# Side-chain swaps in a nanobody against a putative quinol monooxygenase

## The starting design

The starting design is a 113-residue nanobody (VHH) modelled against a putative quinol monooxygenase from Sphingorhabdus sp. All structures and outcomes here are computed rather than measured, and real binding may differ. Residues are numbered sequentially along each chain, not by an antibody scheme.

Target: MVMIALMIIVMGHIRVRPEDTELFRRRLSDHAATVRGFDGCLHYAIAADMEDAGLWWISERWRDRETQGAHMAGDHMARFNMMMKHVKITEARIESFETDQPGQWLIRT

Starting binder: QVQLVESGGGLVQPGRSLRLSCAASGYTLYPFLMAWYRQAPGKQRELVASIASNGEAEYADSVKGRFTISRDNGKNTVYLQMNSLKPEDTAVYYCNVMNSDYWGQGTQVTVSS

Backbone model:
């Protein structure tokens, strides 16, 4: 029996103190560029909220639990942790979900 | 929002061990630097140990060699193994996400004969 690997979806947000927003953006931009190059990273996006300057939304898709786990345990992630020591995080919620098959909405151009 | 619940404290004699646990909610797969702090009466809160997402740890000099921080990202939990406890380790112990404003009630550790 062949097991089908479940895709990993990550969704969440981080709120930072307003005076730390520019530092957060710079660190996150460099980090995201690195992560997008990793095996199993299907999608990695972080966006500023349109109306709340300190609020940042996170969305990720990973091929499977193994590749997402390797990302989380990687040295790049530890380096990002250390660089973020000086950013005041006032709120955070990040969740992961397993899915076997995504539903699709197709937008035709 | 982050919610952190510390447990495992107690009253113990010098030389004994305790294991503290910190269960986190509001994030799964959250790869932030996690830390244990402590605060003794009349003193400022001090960093005891920190652990990065890849398991790399740092310790205050006063606990190095006696305390071990660890994390289980699958259970969203951080631990502090405290061996060879001394009266000066008496404090309320808190876990925290790196540089966040959230502080729970903590767990009391008392070391006395």
């Amino acid at each position: 029996m062949v097991m089908i690997a479940l895709m990993i979806i990550v969704m969440g947000h981080i709120r930072v103190r307003p005076e730390d927003t520019e530092l957060f953006r710079r660190r996150l931009s460099d980090h995201a560029a690195t992560v997008r190059g990793f095996d199993g990273c299907l999608h990695y996006a972080i966006a500023a909220d349109m109306e709340d300057a300190g609020l940042w939304w996170i969305s990720e898709r990973w091929r499977d639990r193994e590749t997402q786990g390797a990302h989380m345990a990687g040295d790049h992630m530890a380096r990002f942790n250390m660089m973020m020591k000086h950013v005041k995080i006032t709120e955070a919620r990040i969740e992961s979900f397993e899915t076997d098959q995504p539903g699709q909405w197709l937008i035709r151009t | 929002q982050v919610q952190l619940v510390e447990s495992g404290g107690g009253l113990v004699q010098p030389g004994r061990s305790l294991r503290l646990s910190c269960a986190a909610s509001g994030y799964t797969l959250y790869p932030f630097l996690m830390a244990w702090y402590r605060q003794a009466p009349g003193k400022q809160r001090e960093l005891v140990a920190s652990i990065a997402s890849n398991g790399e740890a740092e310790y205050a000099d006063s606990v190095k060699g006696r305390f071990t921080i660890s994390r289980d990202n699958g259970k969203n939990t951080v631990y502090l193994q405290m061996n060879s406890l001394k009266p000066e380790d008496t404090a309320v112990y808190y876990c925290n996400v790196m540089n966040s404003d959230y502080w729970g009630q903590g767990t009391q550790v008392t070391v006395s004969s």

All three binding loops meet the target. In CDR1, P31 and L33 rest on a target helix bearing M77, N81, M82 and K85, while F32 lies against target I14 and I89. In CDR2, A52 touches target A78, S53 hydrogen-bonds to target M72 and N81, and N54 to target D75. In CDR3, M98, N99, D101 and Y102 follow the target from K85 to E91. This design is the first lead, and each mutant is built on the current lead and compared with it.

## E56L

With E56L, predicted binding holds steady. The CDR2 glutamate sits near the like charge of target D75, whereas leucine makes no lasting contact. Any repulsion relieved appears to matter little, and the swap is not kept.

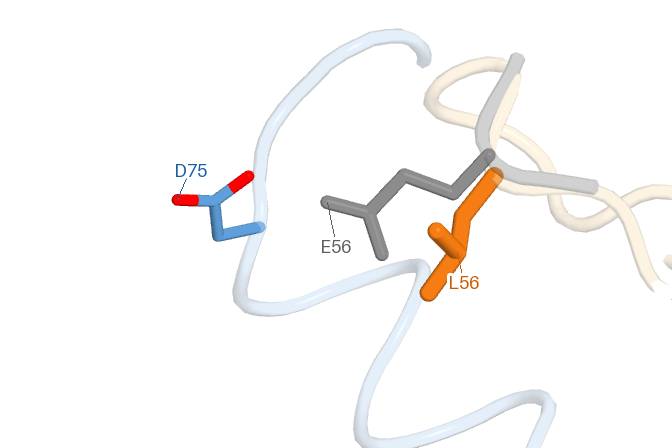
E56L beside target D75, with the old side chain in gray, the new one in orange and target residues in blue. These views use one predicted model apiece and draw its polar contacts as dashes; a bond that most other predictions lack is treated as absent in the text.

## F32I

Against the current lead, F32I lowers predicted affinity. The CDR1 phenylalanine nestles against target I14 and I89; with isoleucine, the binder cannot be placed reliably. Both residues are hydrophobic, so the ring's size or shape probably matters. F32 stays.

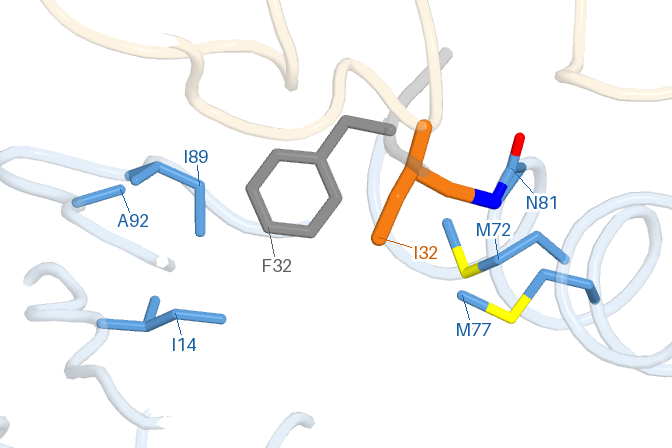
F32I with target residues including I14, M77 and I89.

## G26F

G26F on the binder moves predicted binding up. Glycine at this CDR1 position only grazes target R93, and phenylalanine only grazes target I94, so the contacts do not explain the gain. Replacing a flexible glycine may steady the loop. This mutant becomes the current lead.

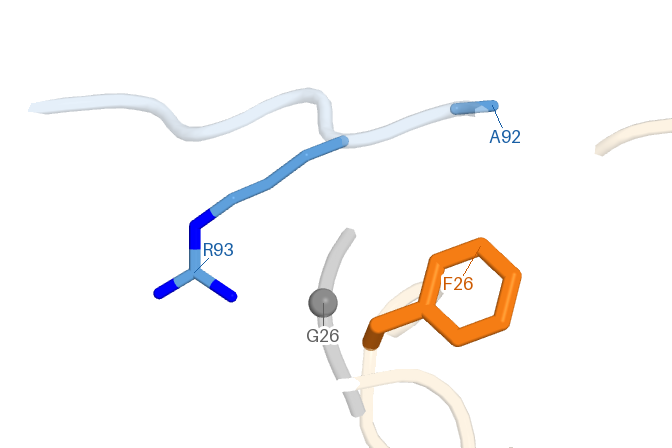
G26F near target A92 and R93.

## N54S

Mutant N54S is modelled as a severely compromised binder. The CDR2 asparagine hydrogen-bonds to target D75 and leans on target A78, while the serine mutant has no dependable pose. Serine is also polar but may be too short to do both jobs. N54 is retained.

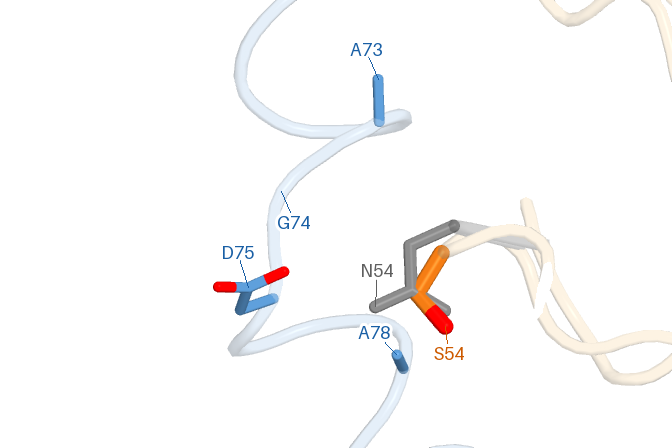
N54S with target A73, G74, D75 and A78.

## L33E

With L33E in place, affinity is expected to fall sharply. The CDR1 leucine lies across target N81, M82 and K85, and with glutamate the binder's placement becomes uncertain. Although a lysine is nearby, burying a charge beside target M82 probably costs more than pairing could return. The swap is dropped.

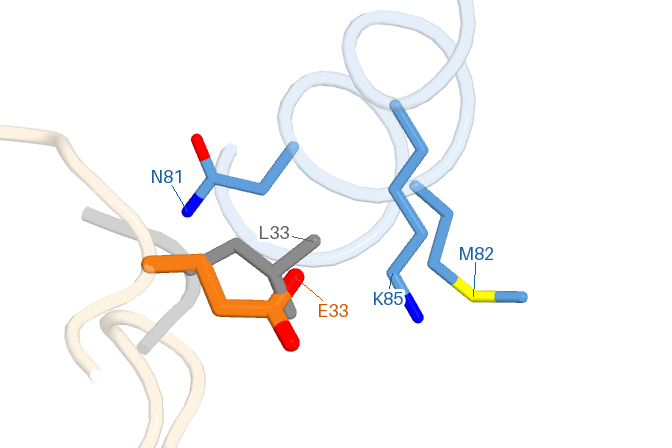
L33E with target N81, M82 and K85.

## P31M

With P31M, predicted binding improves. In the current lead, this CDR1 proline only brushes target M77 and N81. Methionine reaches target I58, M77 and I94, and the backbones of binder M31 and Y30 both hydrogen-bond to target N81. A long, flexible side chain seems to fill hydrophobic space that proline cannot reach. The swap is carried forward with G26F.

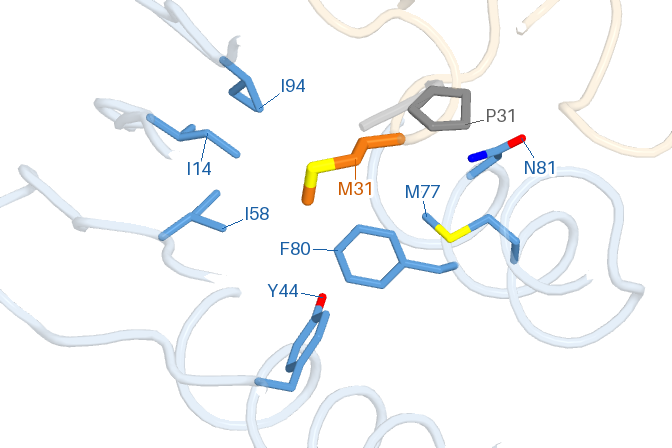
P31M, with the old binder laid onto the new pose, among target residues including I58, M77, N81 and I94.

## Y27R

Relative to the current lead, Y27R lowers computed affinity. The CDR1 tyrosine rests on target A92 and forms a backbone hydrogen bond with target I94. Arginine merely skims I94, and binder T28 also loses its backbone bond to that residue. A charged side chain may sit poorly along this strand. The lead is unchanged.

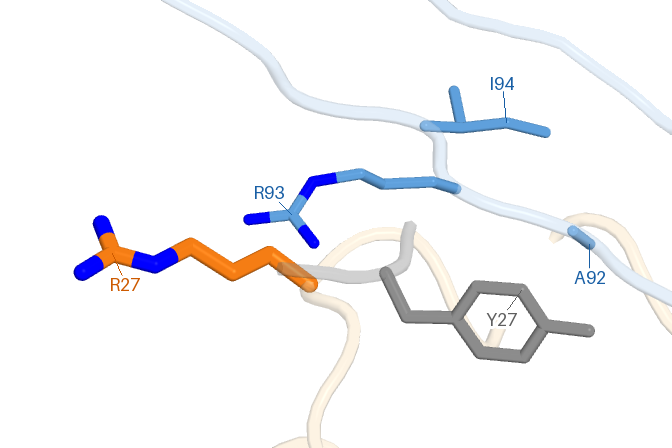
Y27R with target A92, R93 and I94.

## Y27L

Y27L on the binder sends predicted binding far above the current lead. Leucine gives up tyrosine's backbone bond but extends its packing from target A92 to R93 and I94. Elsewhere, binder framework residue N73 gains a hydrogen bond to the target M72 backbone and binder S100 meets target I89, while binder N99 and Y102 stop packing against target K88 and T90, respectively. A compact hydrophobic residue may let the whole interface settle better. Y27L joins G26F and P31M in the lead.

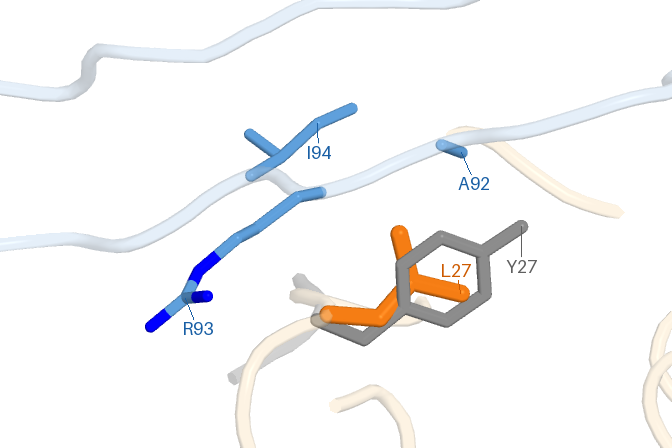
Y27L with target A92, R93 and I94.

## L33M

Mutant L33M behaves as a weaker binder in the prediction. Methionine keeps leucine's contacts with target N81 and K85 but misses M82. Binder S53 loses a hydrogen bond to the target A78 backbone, although binder N99 gains packing against target K85. Together with L33E, this suggests that the site prefers both leucine's nonpolar character and its branched shape. L33 stays.

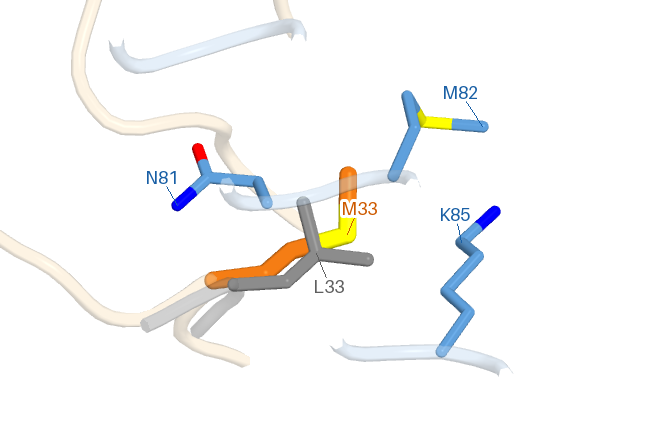
L33M with target N81, M82 and K85.

## N54R

Given N54R, affinity is expected to decrease. Arginine turns the hydrogen bond with target D75 into a salt bridge and shifts from target A78 to A73 and M77. CDR1 gains contacts with target H71 and M84, but loses those of binder T28 with target E95, the Y30 backbone with target N81, and M31 with target I58. Accommodating the long side chain may cost more than the salt bridge provides. The swap is set aside.

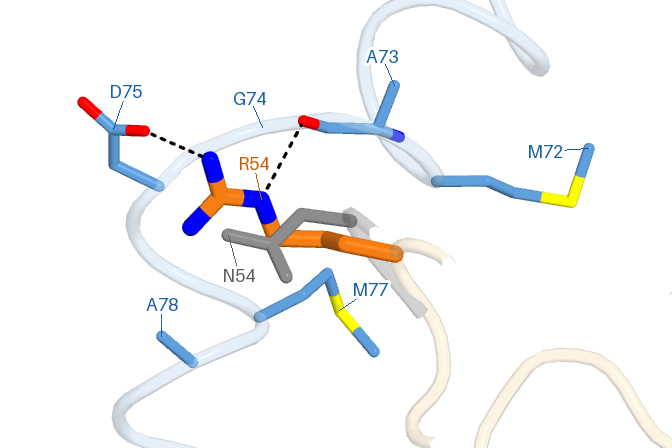
N54R with target residues including A73, D75, M77 and A78.

## D101N

With D101N, modelled binding is essentially unchanged. The CDR3 salt bridge to target K88 becomes a hydrogen bond, and binder N99 adds packing against target K85. A neutral polar partner seems sufficient for K88, but the lead keeps D101.

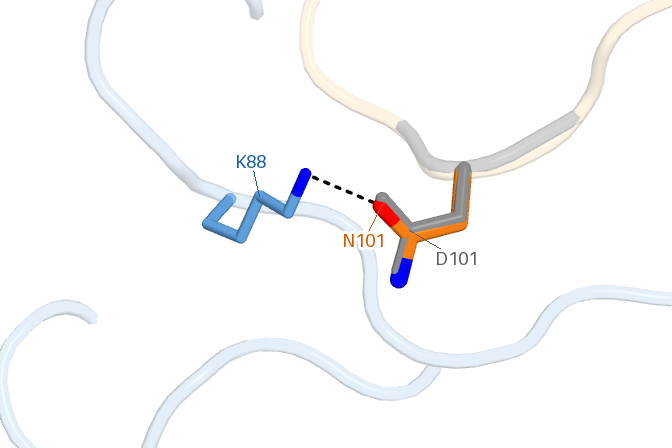
D101N beside target K88.

## Y30R

With the current lead as the baseline, Y30R greatly lowers predicted affinity. This CDR1 tyrosine hydrogen-bonds to target E60, lies against target H71, M72 and M77, and bonds through its backbone to target N81. Arginine keeps only the M72 contact and forms no salt bridge with E60. Other contacts reshuffle, with binder M31 leaving target I58. The site appears to suit an aromatic ring with a polar tip, and Y30 remains.

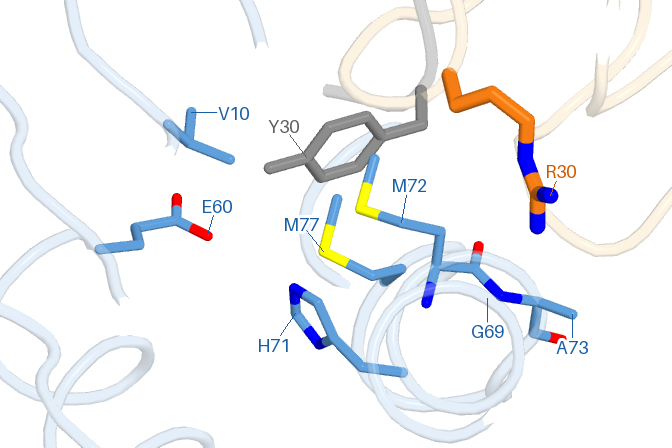
Y30R with target residues including E60, H71, M72 and M77.

## N54L

N54L on the binder brings predicted binding down. Leucine touches target A73, M77 and A78 but cannot hydrogen-bond to target D75. Binder M31 loses target I58 and M77, and binder Y30 trades its bond to target N81 for one to target H71. Since serine and arginine also fall short, asparagine probably offers a suitable mix of length and polarity, and it is kept.

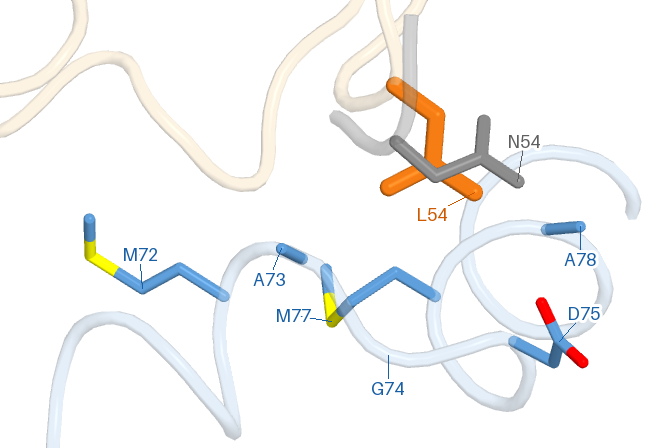
N54L with target residues including A73, D75, M77 and A78.

## A52V

Mutant A52V is modelled as about equivalent to the current lead. The CDR2 alanine touches only target A78; valine adds target N81 and M82, while binder N73 loses its bond to the target M72 backbone. These changes may offset each other, and the swap is not adopted.

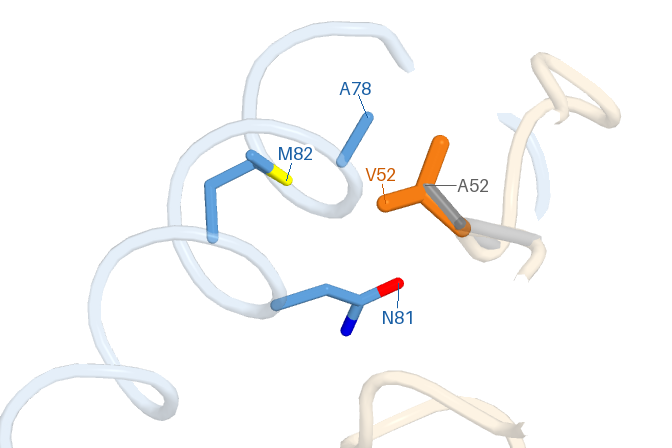
A52V with target A78, N81 and M82.

## A52H

In the case of A52H, affinity is expected to drop steeply. Histidine keeps the target A78 contact, adds a hydrogen bond to its backbone and reaches target M82, but binder L33 loses target N81 and M82. The ring probably crowds out L33 in a space that can still accommodate valine. A52 stays.

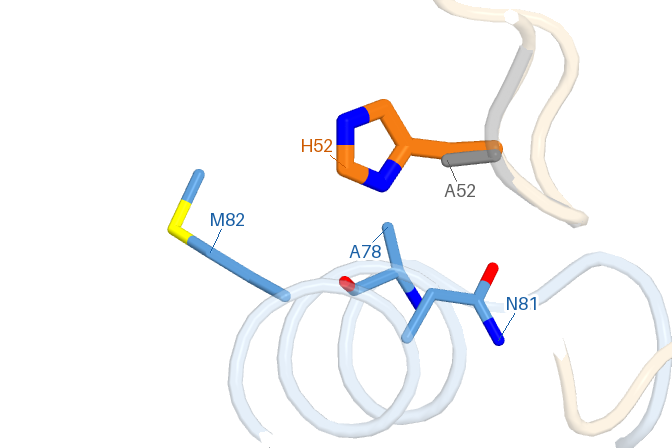
A52H with target A78, N81 and M82.

## L27E

With L27E, predicted binding weakens. Glutamate hydrogen-bonds to target S96 and, through its backbone, to target I94, but leucine's packing along target A92 to I94 is gone. Binder F26 and T28 also lose their backbone bonds to I94. As with arginine, a charged residue seems to disturb how CDR1 lies on this strand. L27 is retained.

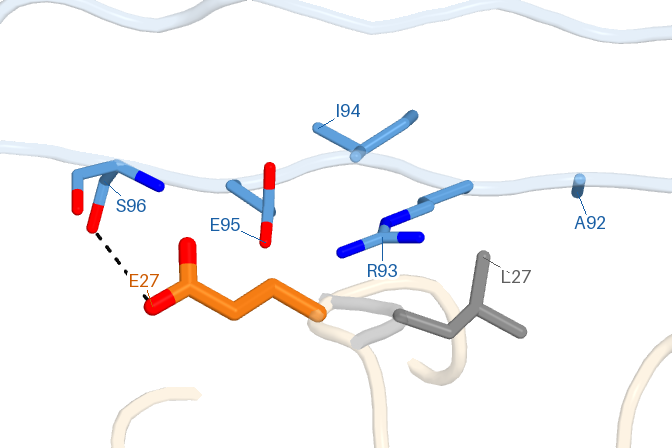
L27E with target A92, R93, I94, E95 and S96.

## Y102S

Compared with the current lead, Y102S lowers modelled affinity. The CDR3 tyrosine rests on target E91 and hydrogen-bonds to the target A92 backbone, whereas serine holds no stable contact. CDR1 shifts too: despite some new contacts, binder F26 loses its backbone bond to target I94, and binder L27 leaves target A92 and R93. The large ring may help keep both loops aligned on the strand, and Y102 is kept.

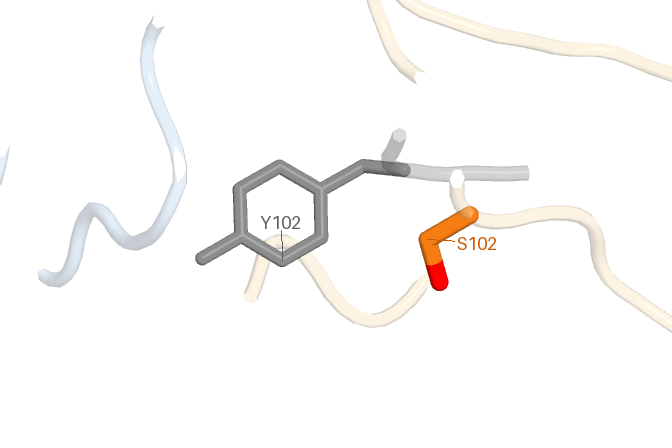
Y102S, with the old binder laid onto the new pose and no target residue close enough to be drawn.

## N99L

N99L on the binder puts predicted binding far below the current lead. The CDR3 asparagine hydrogen-bonds to the backbone of target K85 and V87 and pairs backbone to backbone with target I89. The mutant has no reliable pose, plausibly because a leucine side chain cannot satisfy exposed backbone groups. The swap is dropped.

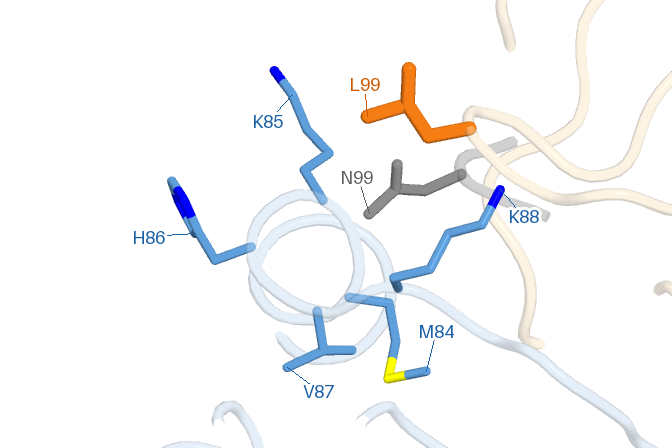
N99L, with the mutant laid onto the earlier design's pose, beside target M84, K85, H86, V87 and K88.

## S53F

Mutant S53F is predicted to be a much poorer binder. The CDR2 serine hydrogen-bonds to target N81 and to the backbone of target M72 and A78. Phenylalanine makes only glancing contact with M72 and N81, and binder N54 and N73 lose their bonds to target D75 and M72, respectively. The ring is probably too bulky for this polar niche and lacks serine's hydroxyl. S53 stays.

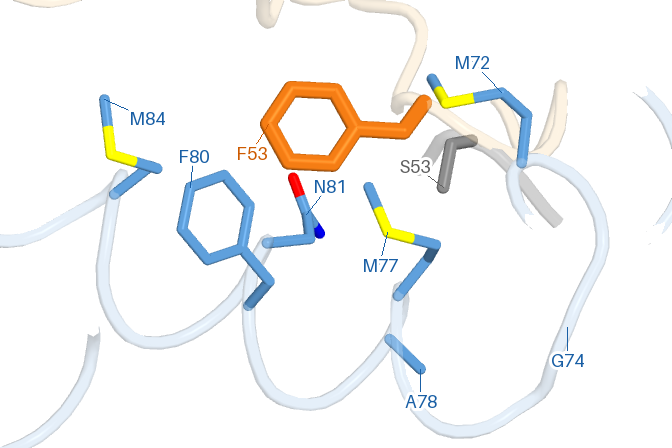
S53F with target residues including M72, A78 and N81.

## The final design

The best design combines G26F, Y27L and P31M. It is predicted to bind far better than the start, and its interface is modelled with confidence.

Final binder: QVQLVESGGGLVQPGRSLRLSCAASFLTLYMFLMAWYRQAPGKQRELVASIASNGEAEYADSVKGRFTISRDNGKNTVYLQMNSLKPEDTAVYYCNVMNSDYWGQGTQVTVSS

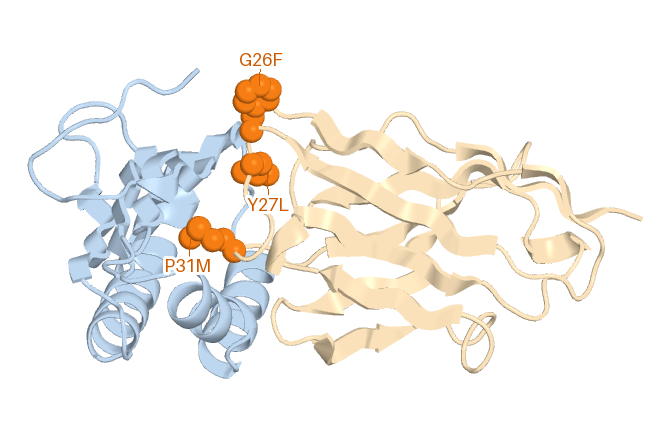
The whole final complex, with the target in pale blue, the binder in pale orange and the side chains changed by G26F, Y27L and P31M as orange spheres.

## What this target wants from a binder

The predictions favor a largely hydrophobic CDR1, where all the retained swaps lie. Binder L27 covers the target strand from A92 to I94, flanked by backbone bonds from binder F26 and T28. A long nonpolar side chain at binder position 31 reaches target I58, M77 and F80. Aromatic rings are preferred at binder positions 30 and 32, as at 102 in CDR3, and leucine at 33.

They also favor compact hydrogen-bonding residues: binder S53 at target N81, binder N54 at target D75, and binder N99 along the target backbone from K85 to I89. The binder has some latitude elsewhere, tolerating valine at 52, leucine at 56 and asparagine at 101.

The swaps to avoid in the binder, on these predictions, are those that put charge at 27, 30 or 33, put rings at 52 or 53, or replace asparagine at 54 or 99. A new salt bridge or hydrogen bond is unlikely to pay off if neighboring residues lose their hold on the target.